The target was small ribosomal subunit protein bS18c: MNKSRRSSRRRSPSIRSHESIDYKNTTLLRRFVSEQGKILSRRMNRLTSKQQRLVATAVKRARILALLPFSNNEN

The starting binder was an antibody Fv: VH: QVQLVQSGAEVKKPGASVKVSCKASGYTFTEALINWVRQAPGQGLEWIGWILIEDGYTKYNEKFKGRVTMTRDTSISTAYMELSRLRSDDTAVYYCATTYIEGDKLKAYWGQGTLVTVSS VL: DIQMTQSPSSLSASVGDRVTITCKASQNIGSWLAWFQQKPGKAPKALIYSASTLFSGVPSRFSGSGSGTDFTLTISSLQPEDFATYYCQQDLNGIWTFGQGTKLEIK

Predicted complex (target, then binder):
């Protein structure tokens, strides 16, 4: 039996209707950054251009507030 | 050149309120966090709270909650800190400090300080 | 609440000396630690954030290290303009707590 489970369901949206792009919602924001803390591309995040800009702004605010780390550029 | 210019020294009686202003220039004011910090004579630094300029969201040190209000006016790039029900132990230099990100680096700058003296 | 304790409270040193100041957090703060310099009658100046990253314009003789609870500020070769009071500051979860300060005086 192959991947029938995935073929029978629509993909979940990257941001659910009850989720807001908010600098305090670090659980949501962590889904859109790499393990090194870099903000992933819009294509990788599967976001609209507006959503990607909101995520980028929220991540910067979260970094200023010490809620998310700055990116690690040493890879 | 980044500058934070604070309002002048104030002398207040116990029970009064004081409102200190902090005018910013040289960076995009709305992208920043402004912290307020005080220093009593001969003492260390004490955090009062911050305001996130874009949306006006605040967080206060529990010690000051109920007596402090932080606001801003983005049209004139100015942040404010108001402390009410003043006591003599509120005598201190009050600083505003801005932090923001430019590129991938944090920037931080401090105002010159405002002496508030509370005496009868 | 997180408490920050600096050591020593004061020290005397000569120009050219290597100076180390330590800061201890009462609980794990990761790398959420900054260092500030304050001269008498002046506002503080930011030196280091994220435990070890220099702010722009800070001389390379300043360095920071540590994570978790134990942090150090090092001045590799003390200059006349470095005599000041130094504060560590944690900012985990957007709450600032300062150490009590370390006064660095000329010997």
């Amino acid at each position: 039996m192959n991947k029938s489970r995935r073929s029978s369901r629509r993909r979940s949206p990257s941001i659910r209707s009850h989720e807001s792009i908010d600098y305090k919602n670090t659980t949501l924001l962590r889904r859109f950054v790499s393990e090194q803390g870099k903000i992933l591309s819009r294509r990788m995040n599967r976001l609209t251009s507006k959503q990607q800009r909101l995520v980028a702004t929220a991540v910067k605010r979260a970094r200023i507030l010490a809620l998310l780390p700055f990116s690690n550029n040493e890879n | 050149q980044v500058q934070l210019v604070q309002s002048g020294a104030e002398v207040k009686k116990p029970g009064a309120s004081v409102k200190v202003s902090c005018k910013a220039s040289g960076y995009t004011f709305t992208e920043a966090l402004i912290n307020w910090v005080r220093q009593a004579p001969g003492q260390g630094l004490e955090w009062i709270g911050w305001i996130l300029i874009e949306d006006g969201y605040t967080k206060y040190n529990e010690k000051f909650k109920g007596r402090v209000t932080m606001t801003r006016d983005t049209s004139i790039s100015t942040a404010y800190m108001e402390l009410s029900r003043l006591r003599s132990d509120d005598t201190a230099v009050y600083y505003c400090a801005t932090t923001y990100i430019e590129g991938d680096k944090l920037k931080a700058y401090w105002g010159q300080g405002t002496l508030v003296t509370v005496s009868s | 609440d997180i408490q920050m304790t600096q050591s020593p409270s004061s020290l005397s040193a000569s120009v050219g000396d290597r100076v180390t100041i330590t800061c201890k957090a009462s609980q794990n703060i990761g790398s959420w630690l900054a260092w500030f310099q304050q001269k008498p009658g002046k506002a503080p100046k930011a030196l280091i954030y994220s435990a070890s990253t220099l702010f722009s314009g800070v001389p390379s003789r300043f360095s920071g290290s540590g994570s978790g609870t134990d942090f150090t500020l090092t001045i590799s070769s003390l200059q006349p303009e470095d005599f000041a009071t130094y504060y560590c500051q944690q900012d985990l979860n957007g709450i600032w707590t300062f150490g009590q300060g370390t006064k660095l005086e000329i010997k």

The site lay on a target helix bearing basic K60, R61 and R63 and hydrophobic I64 and L65, on the loop that followed it, and on a separate loop holding Y23 and K24. The heavy chain met the helix and target Y23 and K24, the light chain lay along the stretch after the helix, and both reached target F70.

Residues are numbered sequentially along each chain, not by an antibody convention. All structures and binding effects here were computed, not observed.

## Mutant 1: light G94D

The light G94D mutant was expected to bind less tightly than the working design, at this point the starting Fv. Light G94 had made a backbone-to-backbone hydrogen bond with target L65, whereas the mutant could not be placed reliably. Glycine fits spaces and backbone angles that other residues cannot, which may have permitted that close approach.

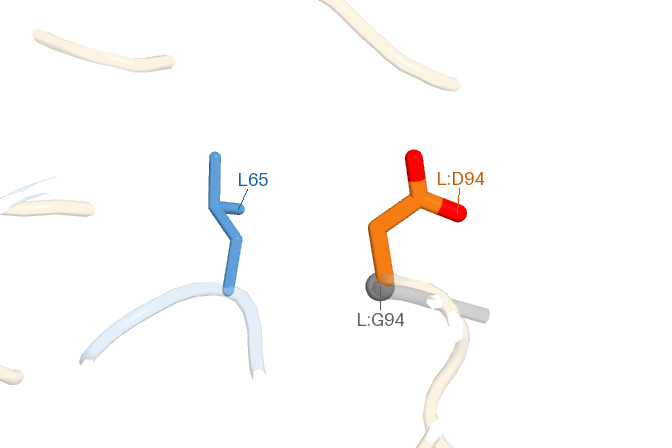
Light G94D beside target L65, with the old side chain gray, the new one orange and the target's residues blue. These views use one predicted model apiece and draw its polar contacts as dashes; the description keeps to bonds found in a majority of the models.

## Mutant 2: light Y49D

Once light Y49D was made, the predicted interaction was severely undermined. Light Y49, a framework residue, had rested against target F70, and no dependable complex emerged with aspartate there. A small, charged side chain was presumably a poor partner for a hydrophobic ring.

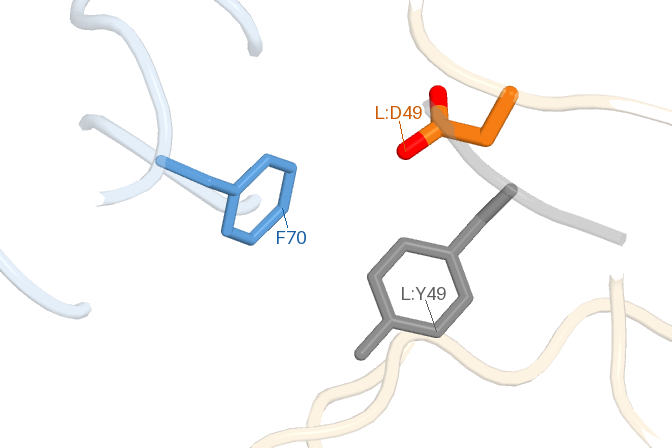
Light Y49D beside target F70.

## Mutant 3: heavy D55N + Y57K

With heavy D55N + Y57K present, the binder's modelled hold loosened greatly. Heavy D55 had grazed target Y23, and heavy Y57 had lain against target Y23 and K24. The new arrangement was uncertain. Removing an acid and adding a lysine near target K24 may have caused repulsion, but neither replacement was tested alone.

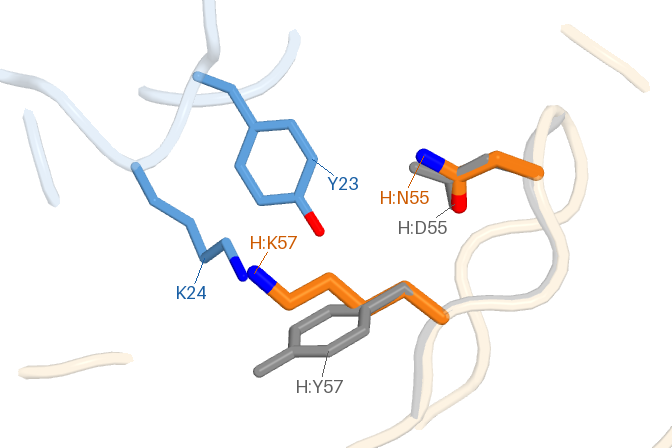
Heavy D55N + Y57K laid onto the working design's pose, with target Y23 and K24.

## Mutant 4: heavy D104G + light S50L + light G94L

With heavy D104G + light S50L + light G94L in place, the binder was predicted to bind worse. Heavy D104 had only brushed target F70 and N73, and light S50 had skimmed target F70. No trustworthy structure was obtained. Losing light G94, with its backbone bond to target L65, was a plausible cause given mutant 1, though the other replacements could have contributed.

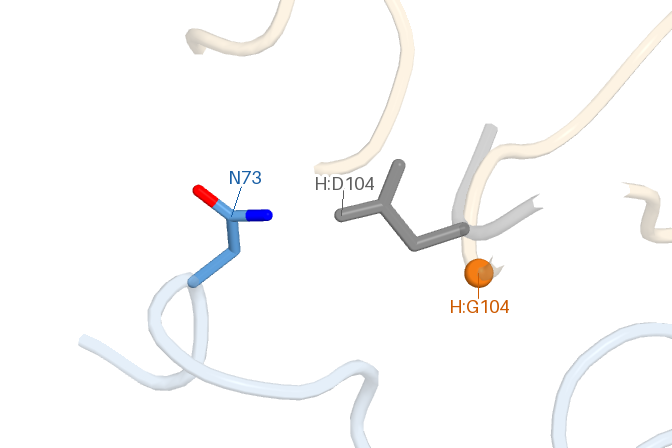
Heavy D104G beside target N73.

## Mutant 5: light Y49F + S50N

Light Y49F + S50N was computed to be binding-neutral and was not kept. Light F49 covered target F70 as the tyrosine had, while light N50 lost the serine's faint contact with that residue. This suggested that the ring at light 49 mattered more than its hydroxyl.

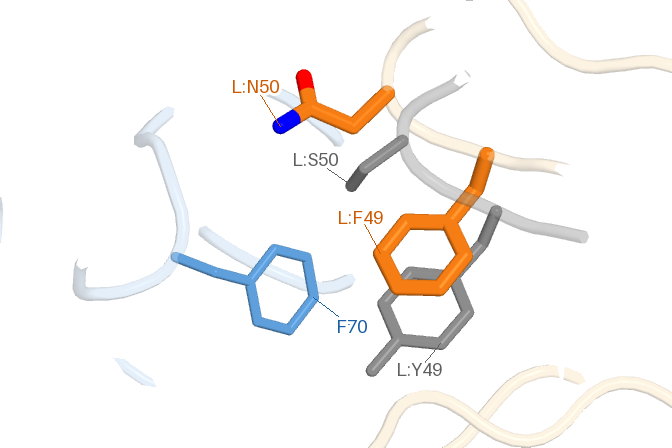
Light Y49F + S50N beside target F70.

## Mutant 6: heavy I101P + light Y49N

The heavy I101P + light Y49N mutant was predicted to bind less avidly than the working design. Heavy I101, in CDR-H3, had nestled among target K60, R63, I64 and F70, and light Y49 had also met target F70. The new contacts could not be established. Proline may have distorted the loop and asparagine removed a ring, but their effects could not be separated.

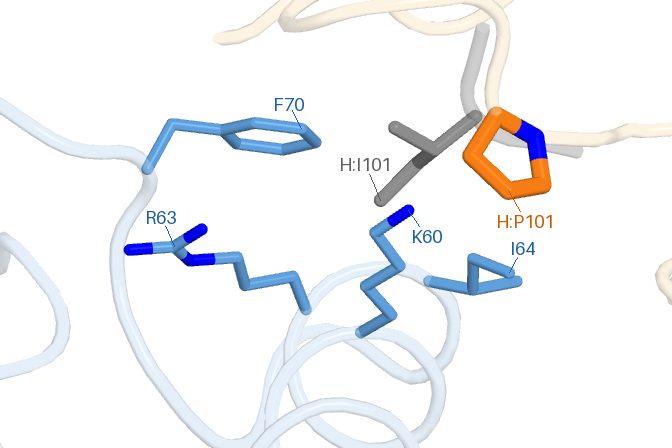
Heavy I101P laid onto the working design's pose, with target K60, R63, I64 and F70.

## Mutant 7: heavy Y57S + light Y49D

The heavy Y57S + light Y49D mutant was expected to bind far less tightly than the working design. It gave up the heavy-chain ring beside target Y23 and K24 and the light-chain ring beside target F70, and found no convincing placement. Since light Y49D alone had been very costly, little could be inferred about the serine.

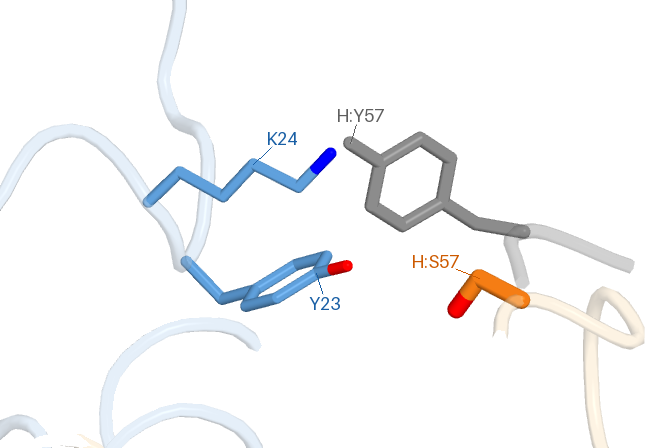
Heavy Y57S beside target Y23 and K24.

## Mutant 8: heavy Y100K + heavy I101P + light G94I

Once heavy Y100K + heavy I101P + light G94I was made, the computed interaction was badly weakened. Heavy Y100 had only grazed target I64, but the other replacements removed the isoleucine lying on the helix and the glycine bonded to target L65. A lysine near a basic helix may have added to the cost. With the geometry unresolved, no single cause could be assigned.

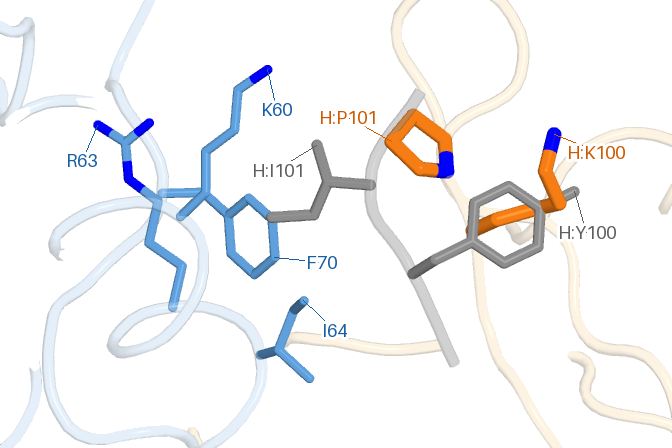
Heavy Y100K + I101P laid onto the working design's pose, with target K60, R63, I64 and F70.

## Mutant 9: heavy E54A

With heavy E54A present, the binder's predicted hold tightened greatly, and this mutant became the working design. Heavy E54 had formed a salt bridge with target R61, which alanine scarcely reached. However, neighbouring heavy D55 now settled against target Y23 and hydrogen-bonded to it. Exposed salt bridges often yield little once desolvation is paid for, and trimming the glutamate may have let CDR-H2 sit better.

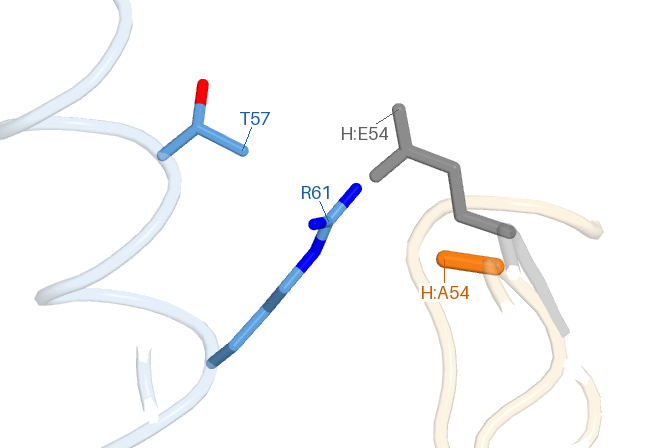
Heavy E54A beside target T57 and R61.

## Mutant 10: heavy Y57D

With heavy Y57D in place, the binder was modelled as binding about the same, and the tyrosine was retained. Where the ring had leaned on target K24, aspartate made a salt bridge to it and a hydrogen bond to target Y23. Meanwhile heavy D55 lost its grip on target Y23, and light D91 its contact with target A66. Gains and losses apparently cancelled.

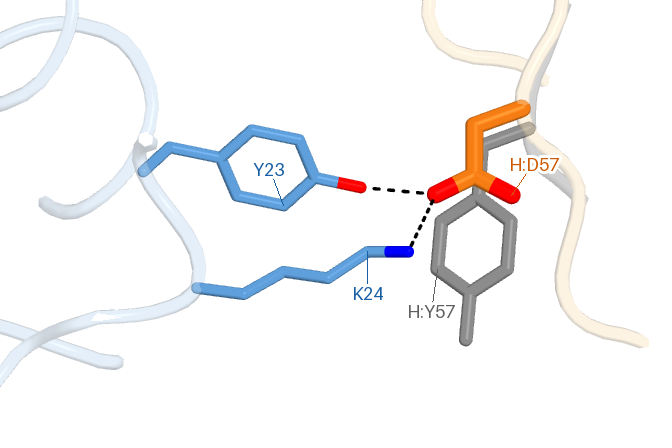
Heavy Y57D beside target Y23 and K24.

## Mutant 11: heavy L33A + heavy T99S + light W96R

Heavy L33A + heavy T99S + light W96R was a predicted gain for binding, and all three were carried forward. Light W96 had made no lasting contact, whereas arginine hydrogen-bonded to the backbone of target I64 and L65. Carbonyls at the end of a helix often lack partners and suit such a donor.

Heavy A33 largely withdrew from target I64 and L65, and heavy S99, like the threonine, only skimmed target I64. Heavy L52 gained contact with target R61 and L65, and the backbone bond of light G94 moved from target L65 to A66. The arginine offered an attractive explanation, but its effect was not isolated.

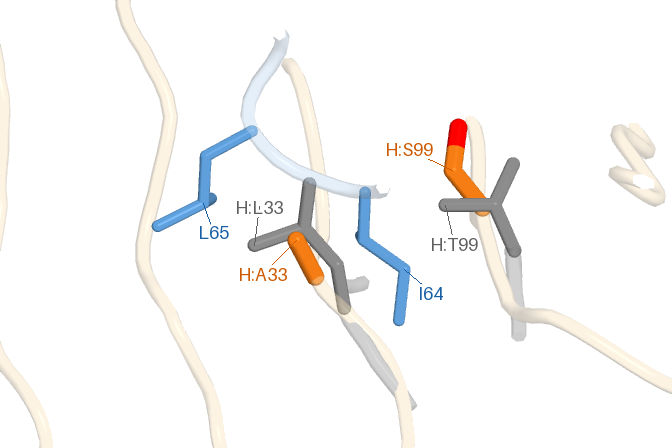
Heavy L33A + T99S beside target I64 and L65.

## Mutant 12: heavy A33L + heavy L52F + light R96F

The heavy A33L + heavy L52F + light R96F mutant was predicted to bind far less avidly than the working design. Heavy L33 again covered target I64 and L65. Heavy F52 kept target R61 and L65 but lost Y23, which heavy Y57 picked up. Light F96 could not make the arginine's hydrogen bonds, and the bond from light G94 to target A66 also disappeared. Added hydrophobic bulk seemingly could not replace those polar contacts.

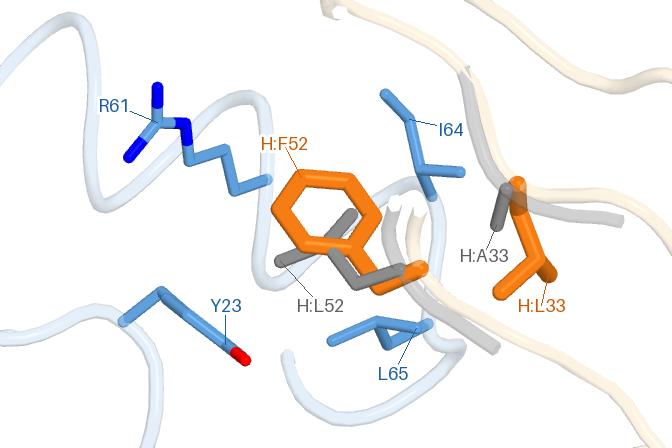
Heavy A33L + L52F beside target Y23, R61, I64 and L65.

## Mutant 13: light S50L + D91Y + R96A

The light S50L + D91Y + R96A mutant was expected to bind much less tightly than the working design. Light L50 gained contact with target F70 and light Y91 stayed against target A66, but light A96 lost the bonds to the target backbone. Light G94 slipped back from target A66 to L65, and heavy L52 left target L65. Mutants 12 and 13 both lacked light R96, which implicated it without proving the case.

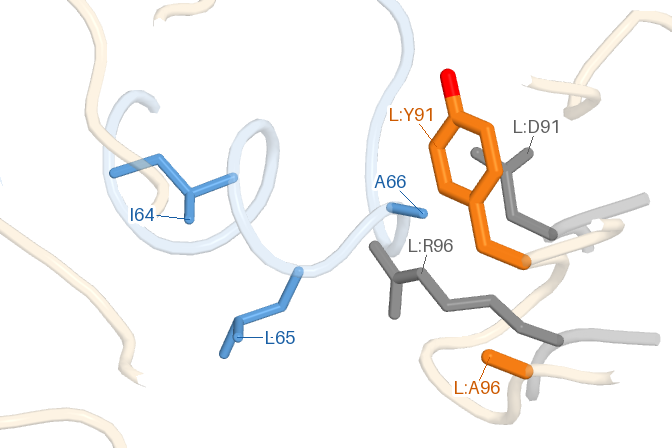
Light D91Y + R96A beside target I64, L65 and A66.

## Mutant 14: heavy I101D + light D91S

Once heavy I101D + light D91S was made, the predicted interaction was strengthened, and both replacements joined the working design. Heavy D101 gave up target I64, stayed against K60 and F70, and formed salt bridges with K60 and R63. Heavy D104 also paired with target R63, and heavy A33 closed onto target I64, while light S91 eased away from target A66. Matching acids to the basic helix probably helped, although the serine may have contributed too.

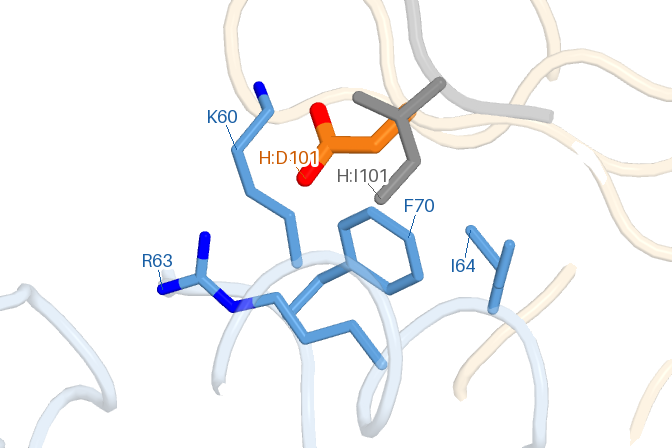
Heavy I101D beside target K60, R63, I64 and F70.

## Mutant 15: light W32Y

With light W32Y present, the binder's modelled hold stayed about the same, so the tryptophan was kept. Tyrosine lay against target A66, L68 and P69 just as tryptophan had, although light G94 lost its bond to target A66. Either ring seemed adequate for this patch.

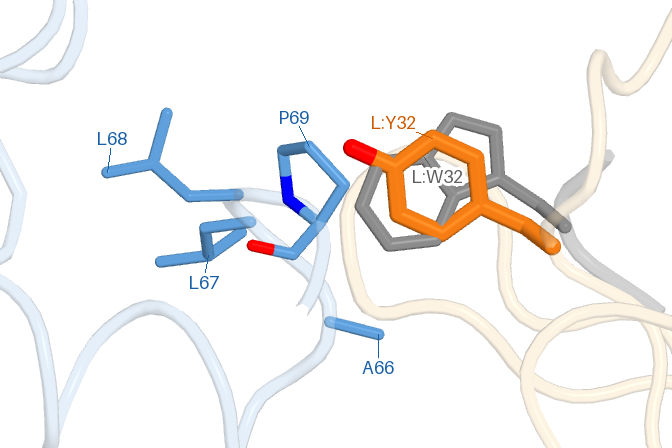
Light W32Y beside target A66, L67, L68 and P69.

## The final design

Mutant 14 was the best overall and was predicted to bind far better than the start. It carried heavy L33A + E54A + T99S + I101D and light D91S + W96R.

Its sequence was: VH: QVQLVQSGAEVKKPGASVKVSCKASGYTFTEAAINWVRQAPGQGLEWIGWILIADGYTKYNEKFKGRVTMTRDTSISTAYMELSRLRSDDTAVYYCATSYDEGDKLKAYWGQGTLVTVSS VL: DIQMTQSPSSLSASVGDRVTITCKASQNIGSWLAWFQQKPGKAPKALIYSASTLFSGVPSRFSGSGSGTDFTLTISSLQPEDFATYYCQQSLNGIRTFGQGTKLEIK

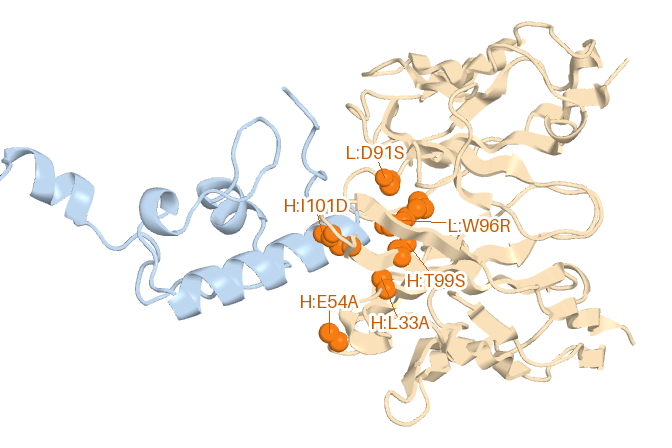
The final complex, with the target pale blue, the binder pale orange and side chains that differ from the start as orange spheres.

The predictions favored polar partners for the target helix: acids at heavy 101 and 104 facing the basic patch of target K60 and R63, and arginine at light 96 reaching the backbone of target I64 and L65. The evidence for both came from combined replacements. The clearest single gain came from alanine in place of glutamate at heavy 54, with heavy D55 then engaging target Y23.

Hydrophobic contacts completed the modelled interface, with heavy A33 on target I64, heavy W50 and L52 on target L65, and heavy L106 on target F70. Aromatic rings suited light 49 and light 32, with some freedom in which ring, and heavy 57 accepted tyrosine or aspartate.

The predictions argued against aspartate at light 49 and against replacing glycine at light 94. Less directly, they also disfavored proline at heavy 101, lysine at heavy 57 or 100 near this basic surface, and removing light R96.